# Redesigning an antibody Fv against Alba

The target was the DNA/RNA-binding protein Alba from Nitrososphaerota: MILELNLSQKHLQSKETKSSKSPEERDVIFVGTKPIMTYVSATLTQLSTRPTVTIKARGKRITQAVDVSQMIVKRMDSVGYVISDVRISSDSLTSQDGKQRNVSTMEIDISKE

The starting Fv: VH: QVQLVQSGAEVKKPGSSVKVSCKASGGIFAVFHISWVRQAPGQGLEWMGWINPFNGKTNYAQKFQGRVIITADESSNTAYMELNSLKSEDTAVYYCAKIDVYVEDEDDSRVWVLIDIWGQGTMVTVSS VL: DIVLTQTPLSLPVSLGDQASISCRSSQSLLFSDGNNALHWYLQKPGQSPKLLIYKASDRESGVPDRFSGSGSGTDFTLKISRVEAEDLGVYFCSQSLGEYPVTFGAGTKLELK

Folding the sequences together gives this model.
């Protein structure tokens, strides 16, 4: 958490000095309702150009996020991809019915050793 | 950087088969969908099908269903396209190409693909 | 299947001219975030196609500023502000919505008068 905050601040300062609008430099893949291979392929596409990619999920999709991460590291063992961090939390979200509820969240970082 | 190198030109008779190879280098073969696209002389581009080497799954254009077989060999980083029962209308340049897959937000309604790297093409001539 | 209709099919020009090529889609290619799954390729004589523009308006790395893409939904335009000899060839639009087959327009041949 603290390390991530420091990196975010340094990143923001760098963006401010460049004057150009930051594009969607997202290295996060949020797992949704598509077939699991869609998220595997998208994660691998991002890994081809990024040192680390984060797989993110809420609630019942956490199982799928774990499955995506495991498929990648097992299938790509010879390439050296590893799970480098796992972060879990519980967020308070407003559902479509207007009710507040807690939702489990998970973030899984994949990096090349 | 990824490069795709295809096998050389072929001359075939009607009713025969052709198998074109596409060797990938400079990247991780299993991560790419490999697409096959052909172009008849003076004509546009026609998608034939793709393979995902990660799991071996294929998808073929309806026009080629039953005549095309796309395979991948991970040990050699090579994809293959075999087209059977050749006709003169199959005379074309055959390209392999790399497909990337993108998911851009949490509702996953924004899944899209991009062809960014193409092989040099393989001329296949079908003549009697 | 999504049909892409390009006009014109042949575009004779002189060097230094402005050129404009149209691509019309049978279905909307617009995502809810404002991005479009429409791409432009140039095939120079004797070469394989190369990507010029993706998401309707984003230039691929190394593509000169004289190329610009615009449009949204079903109607898209590629413009070349000052045609150079290296720009001659056949321009294809392409769509690539998710798991659907990639399809191409018939092409526009940019050629000298």
């Amino acid at each position: 958490m603290i390390l991530e905050l420091n990196l975010s601040q340094k990143h923001l300062q760098s963006k401010e000095t460049k004057s150009s609008k930051s594009p969607e430099e997202r290295d996060v893949i949020f797992v949704g309702t598509k077939p699991i291979m869609t998220y595997v392929s998208a994660t691998l596409t991002q890994l081809s150009t990024r040192p680390t990619v984060t797989i993110k999920a809420r609630g019942k999709r956490i199982t799928q996020a774990v499955d995506v991460s495991q498929m990648i590291v097992k299938r790509m063992d010879s390439v050296g991809y590893v799970i480098s961090d796992v972060r879990i939390s519980s967020d308070s979200l407003t559902s479509q019915d207007g009710k507040q509820r807690n939702v489990s969240t998970m973030e899984i970082d994949i990096s090349k050793e | 950087q990824v490069q795709l190198v295809q096998s050389g030109a072929e001359v075939k008779k009607p009713g025969s088969s052709v198998k074109v190879s596409c060797k990938a280098s400079g990247g991780i073969f299993a991560v790419f969908h490999i697409s096959w696209v052909r172009q008849a002389p003076g004509q546009g581009l026609e998608w034939m099908g793709w393979i995902n080497p990660f799991n071996g799954k294929t998808n073929y254009a309806q026009k080629f269903q039953g005549r095309v077989i796309i395979t991948a060999d991970e040990s050699s980083n090579t994809a293959y396209m075999e087209l059977n029962s050749l006709k003169s209308e199959d005379t074309a340049v055959y390209y392999c190409a790399k497909i990337d897959v993108y998911v851009e937000d949490e509702d996953d309604s924004r899944v899209w693909v991009l062809i960014d790297i193409w092989g040099q093409g393989t001329m296949v001539t079908v003549s009697s | 299947d999504i049909v892409l209709t390009q006009t014109p099919l042949s575009l004779p020009v002189s060097l230094g001219d402005q050129a404009s090529i149209s691509c019309r889609s049978s279905q909307s290619l617009l995502f809810s975030d404002g991005n479009n799954a429409l791409h432009w390729y140039l095939q120079k004589p004797g070469q394989s196609p190369k990507l010029l523009i993706y998401k309707a308006s984003d230039r691929e790395s190394g593509v000169p500023d004289r190329f610009s893409g615009s449009g949204s939904g079903t109607d898209f335009t590629l413009k070349i502000s000052r045609v150079e000899a290296e720009d001659l060839g056949v321009y294809f639009c392409s769509q690539s919505l998710g798991e659907y087959p990639v399809t191409f327009g018939a092409g526009t041949k940019l050629e000298l008068k």

The site spanned two helical stretches, M37 to S48 and M71 to V79, along with the G32 to K34 loop and residues such as R26, F30 and R58. Binder residues below carry VH or VL, and unprefixed residues are Alba's. Numbering is sequential along each chain. All structures and binding effects here were computed, and none was measured.

## Design 1: VH A to Q at position 30, P to L at 53, F to D at 54, D to P at 108

VH F54 lay against M37, V40, L44, M71, R75 and M76. VH A30 touched M76, the VH P53 backbone hydrogen-bonded to R75, and VH D108 grazed K34.

Predicted affinity turned out far lower than for the starting Fv. The pose shifted, and although VH P108 reached F30 through G32, the other three positions lost steady contact. Putting a carboxylate at a hydrophobic patch was a likely cost.

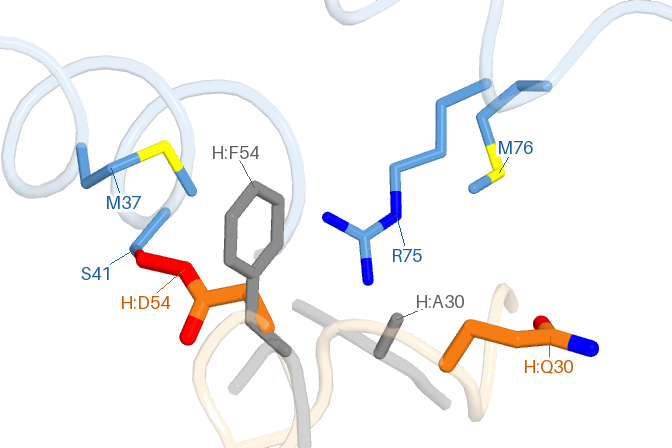
VH F to D at 54 and A to Q at 30, with old side chains (gray) overlaid on the new pose (orange) near Alba's M37, S41, R75 and M76 (blue). In every panel, a dashed line is a polar contact in that particular model; only those that persist from model to model count as bonds in the text.

## Design 2: VH D to E at position 100, V to P at 101, D to S at 108

VH D100 touched T45 and VH D108 grazed K34. VH V101 rested on S41 and A42, its backbone hydrogen-bonded to T45.

Were these replacements adopted, Alba would be held far more weakly, the prediction said. No reliable pose emerged. Proline lacks an amide hydrogen and restricts the backbone, so it may have disrupted the T45 bond.

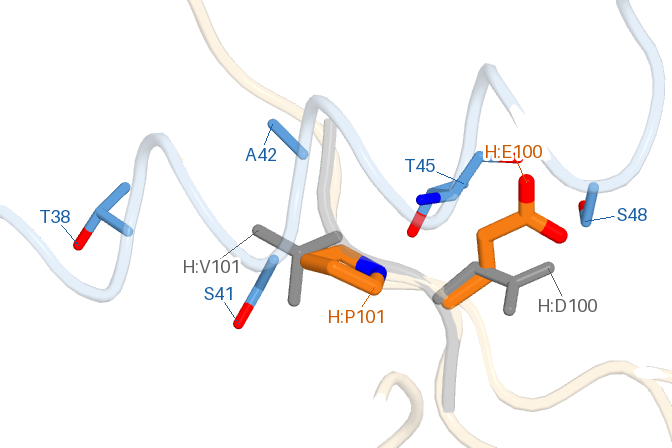
VH V to P at 101 and D to E at 100, overlaid on the earlier pose near S41, A42 and T45.

## Design 3: VH I to Q at position 28, F to L at 54, Y to K at 102, D to L at 108

VH I28 touched V79 and Y81, VH F54 bridged both helices, VH Y102 met T45, and VH D108 was peripheral.

As I saw it, this was a large predicted loss for binding. The complex could not be placed with confidence. Removing two aromatic rings and an isoleucine may have stripped away too much packing surface.

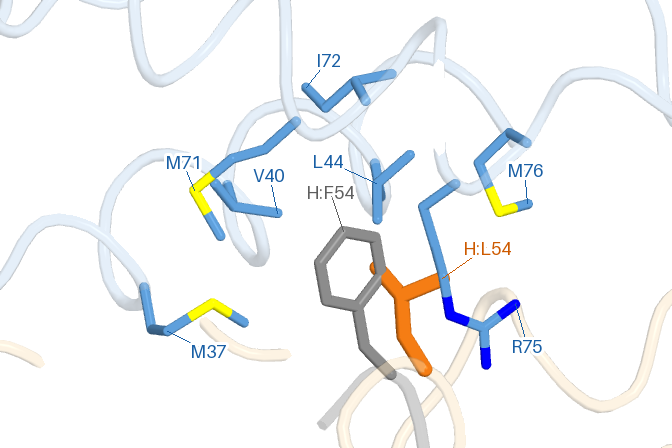
VH F to L at 54, overlaid on the earlier pose among M37, V40, L44, M71 and M76.

## Design 4: VH V to Y at position 101, E to V at 106, D to L at 108

VH V101 sat on S41 and A42, VH E106 touched F30 and paired with R58, and VH D108 skimmed K34.

In the incumbent, these seemed strongly unfavorable to modelled binding. In a shifted pose, VH Y101 kept valine's contacts and VH L108 reached F30, G32 and Y39, but VH V106 held nothing steadily. Losing the R58 salt bridge plausibly hurt.

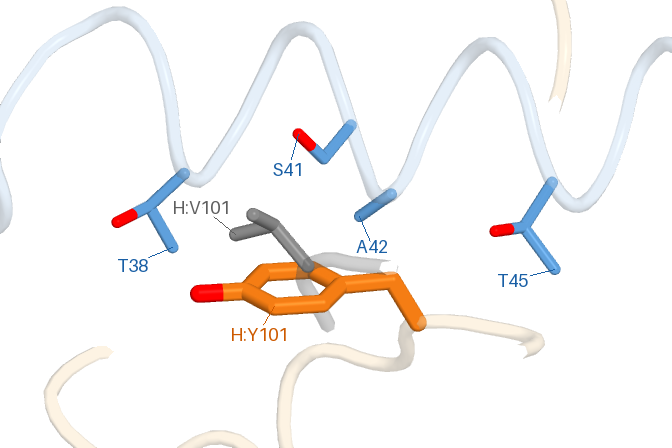
VH V to Y at 101 beside T38, S41, A42 and T45.

## Design 5: VH V to I at position 31, S to D at 109; VL K to E at 55

VH V31 touched L44, while VH S109 and VL K55 had no steady partners.

Computed affinity turned out higher, and this became the incumbent. With the pose adjusted, VH I31 added S48 and VL E55 formed a salt bridge with R26. VH D109 settled against G32 and K34, hydrogen-bonding to T33 and Y39. A carboxylate suits such hydroxyl and backbone donors, though any of the three replacements could have contributed.

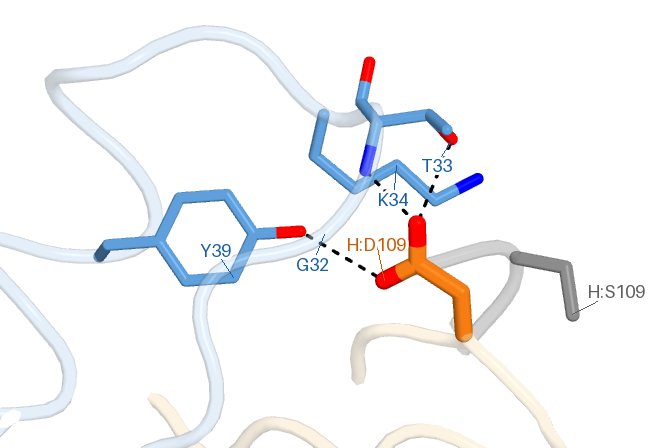
VH S to D at 109 beside G32, T33, K34 and Y39.

## Design 6: VH I to F at position 28, N to I at 52, D to Y at 109

VH I28 touched V79, VH N52 brushed M37 and S41, and VH D109 hydrogen-bonded to T33, K34 and Y39.

If these were adopted, a far weaker hold was expected. VH F28 added M76, VH I52 stayed marginal, and VH Y109 lay on the loop without the hydrogen bonds. Their loss may have mattered, as may a shift that took VH F54 off M37.

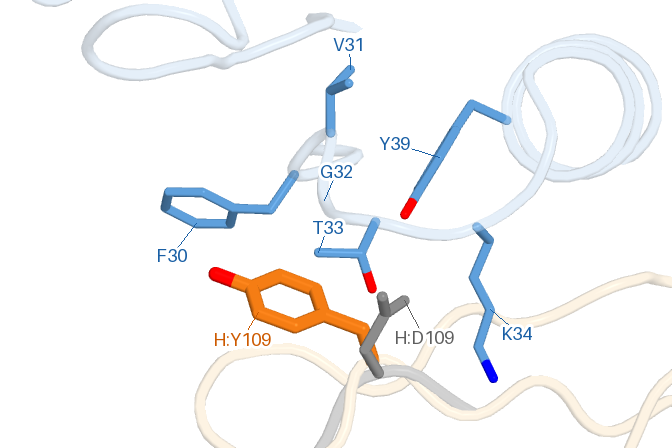
VH D to Y at 109 near G32, T33, K34 and Y39.

## Design 7: VH F to Q at position 54, V to P at 101, R to N at 110

VH F54 covered the hydrophobic patch, VH V101 contacted S41, A42 and T45, and VH R110 scarcely reached K34.

I read this as a heavy loss for predicted binding. There was no trustworthy pose to inspect, but a polar group on the patch and proline in the loop echoed designs 1 and 2.

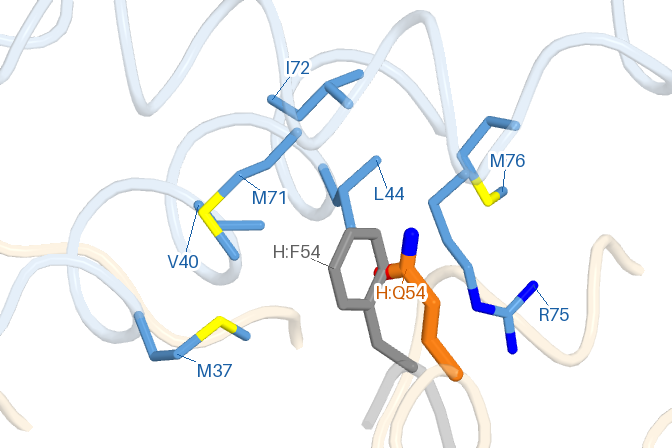
VH F to Q at 54, overlaid on the earlier pose among M37, V40, L44, M71 and M76.

## Design 8: VH A to Y at position 30, H to Q at 33, W to D at 112

VH A30 touched M76, while VH H33 and VH W112 only grazed S41 and R26, respectively.

The set appeared very unfavorable to computed binding. VH Y30 hydrogen-bonded to the R75 backbone and VH Q33 to S41, but VH D112 had no steady partner. The pose moved, separating VH F54 from M76 and VH I31 from S48. The tryptophan may have supported CDR-H3's shape, which target contacts would not reveal.

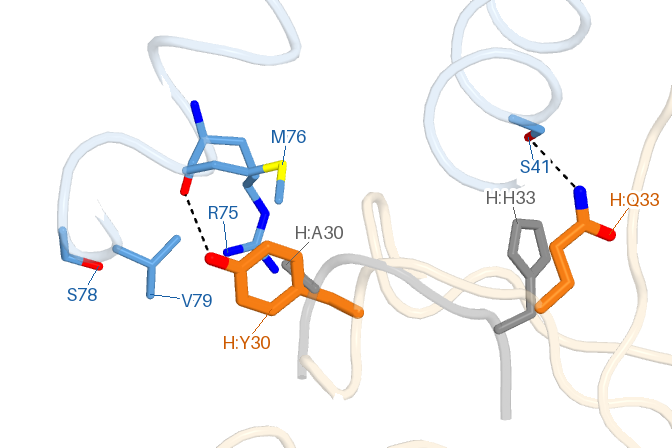
VH A to Y at 30 and H to Q at 33 near S41, R75 and M76.

## Design 9: VH N to F at position 52, K to G at 57, D to L at 100

VH N52 brushed M37 and S41, VH K57 had no steady contact, and VH D100 touched T45.

Predicted affinity came out higher, making this the incumbent. VH F52 packed against M37, V40, S41 and L44, VH L100 kept T45, and VH G57 stayed clear. VH F54 also gained I72, and VH H33 hydrogen-bonded to S41. The second ring probably extended the hydrophobic cluster, though it was never tested alone.

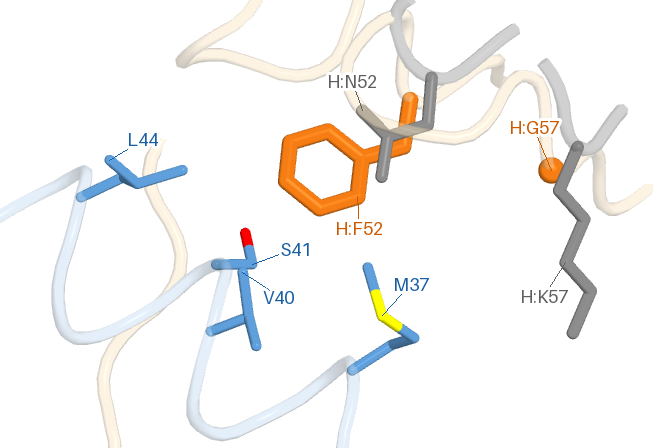
VH N to F at 52 and K to G at 57, with M37, V40, S41 and L44.

## Design 10: VH A to Y at position 30, I to W at 31, D to Y at 109

VH A30 touched M76, VH I31 touched L44 and M76, and VH D109 hydrogen-bonded to T33 and Y39.

With these adopted, Alba was expected to be held about equally tightly, so the incumbent stayed. VH Y30 added R75 and VH W31 added L47, S48 and Y81, while VH Y109 kept only G32. Extra packing may have offset the lost hydrogen bonds.

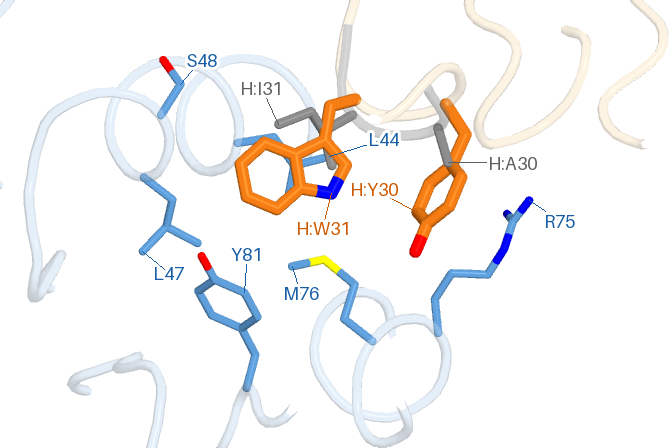
VH I to W at 31 and A to Y at 30 near L44, L47, R75, M76 and Y81.

## Design 11: VH A to L at position 30, I to V at 99, I to L at 115; VL D to N at 33

VH A30 touched M76, neither isoleucine contacted Alba steadily, and VL D33 skimmed T17 and K18.

To my eye this was a gain for modelled binding, and it became the incumbent. VH L30 covered R75 and M76, and a pose shift brought VH Y102 onto R26. VL N33 merely grazed K21, and VH V99 and VH L115 stayed off the interface. Leucine's longer reach at VH 30 was the simplest explanation, though indirect effects were possible.

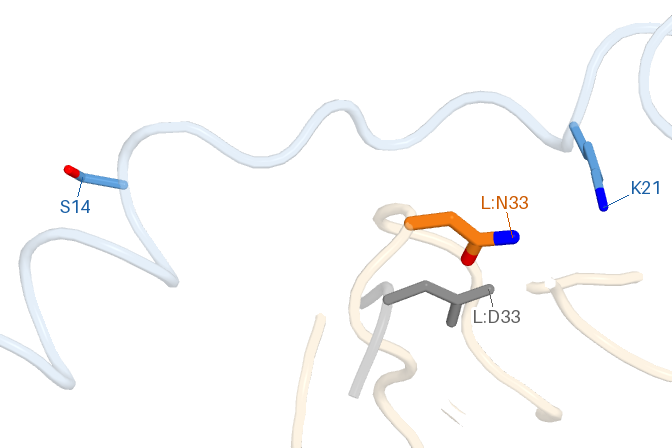
VL D to N at 33, with S14 and K21.

## Design 12: VH L to H at position 30, N to D at 55, Y to Q at 102; VL G to D at 34

VH L30 touched R75 and M76, VH N55 met M37, VH Y102 lay against R26 and T45, and VL G34 grazed K18.

These seemed to damage predicted binding badly. VH H30 and VH D55 kept the same partners and VL D34 reached T17, but VH Q102 traded its packing for a Q46 hydrogen bond. The shifted pose also lost a salt bridge from VH E104 to R26, suggesting that the ring had helped position that arginine.

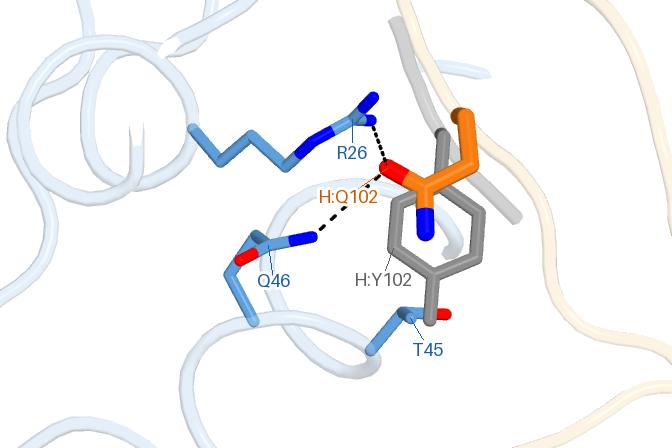
VH Y to Q at 102 near R26, T45 and Q46.

## Design 13: VH I to S at position 28, L to M at 30, Y to K at 102; VL D to E at 58

VH I28 touched V79, VH L30 met R75 and M76, and VH Y102 met R26 and T45. VL D58 had no steady partner.

Computed affinity ended up far lower. VH M30 kept leucine's contacts, VH S28 and VL E58 held nothing, and VH K102 only brushed Q46. Both VH E104 and VL E55 lost their salt bridges to R26, perhaps because lysine removed the supporting ring and brought a like charge nearby.

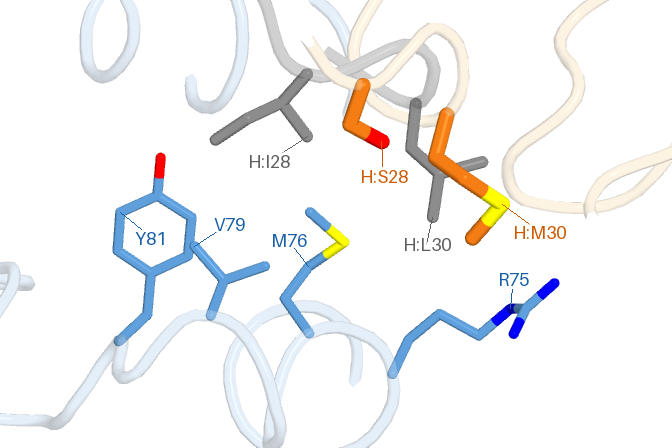
VH L to M at 30 and I to S at 28 near R75, M76, V79 and Y81.

## Design 14: VH R to Q at position 110; VL F to L at 31, N to S at 35

Only VL N35 had steady contacts, touching S20 and K21 and hydrogen-bonding to the K21 backbone.

Were these adopted, the predicted hold would be about the same, and the incumbent remained. VL S35 hardly reached K21 and the other two stayed unengaged, so this edge contact probably contributed little.

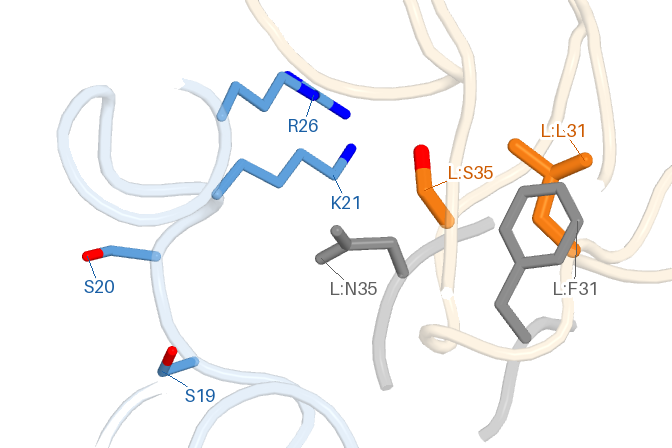
VL N to S at 35 and F to L at 31, with S19, S20, K21 and R26.

## Design 15: VH L to I at position 30, L to M at 100; VL L to V at 30

VH L30 touched R75 and M76, VH L100 touched T45, and VL L30 had no steady contact.

I saw this as essentially a non-event for predicted binding, and it was not carried forward. Despite a pose shift, both VH positions kept their partners, apparently tolerating similar nonpolar side chains.

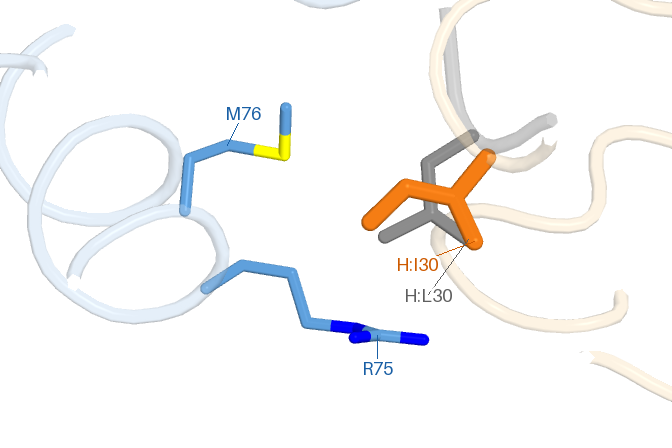
VH L to I at 30 beside R75 and M76.

## The resulting Fv and what Alba wants

Design 11 was best overall, with far better predicted binding than the start. It combined its own replacements with those of designs 5 and 9: VH: QVQLVQSGAEVKKPGSSVKVSCKASGGIFLIFHISWVRQAPGQGLEWMGWIFPFNGGTNYAQKFQGRVIITADESSNTAYMELNSLKSEDTAVYYCAKVLVYVEDEDDDRVWVLLDIWGQGTMVTVSS VL: DIVLTQTPLSLPVSLGDQASISCRSSQSLLFSNGNNALHWYLQKPGQSPKLLIYEASDRESGVPDRFSGSGSGTDFTLKISRVEAEDLGVYFCSQSLGEYPVTFGAGTKLELK

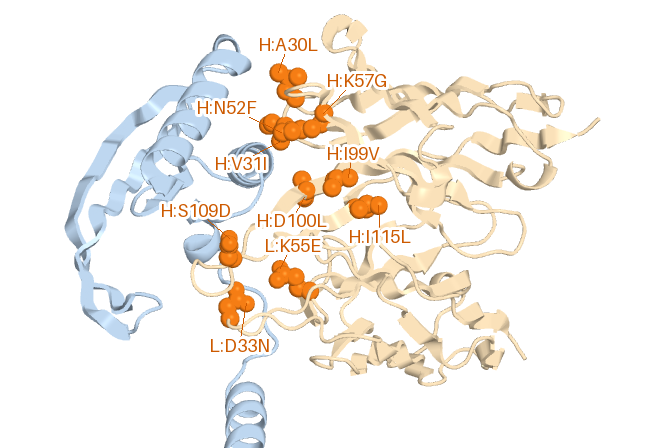
The final complex, with Alba pale blue, the Fv pale orange, and side chains differing from the start as orange spheres.

The predictions favored hydrophobic coverage of the two helices, with phenylalanines at VH 52 and 54 flanked by nonpolar side chains at VH 28, 30 and 31. In CDR-H3 they favored leucine or methionine at VH 100, a VH 101 backbone able to bond to T45, and tyrosine at VH 102. Acidic residues suited the polar rim: VH E104 and VL E55 at R26, VH E106 at R58, and VH E74 at R75. VH D109 fitted T33 and Y39, although one design lost those bonds without a net cost.

Because replacements always came in groups, individual roles remained inferences. Still, the predictions argued against replacing VH F54 or VH Y102 with nonaromatic residues, putting proline at VH 101, or giving up the R26 and R58 salt bridges.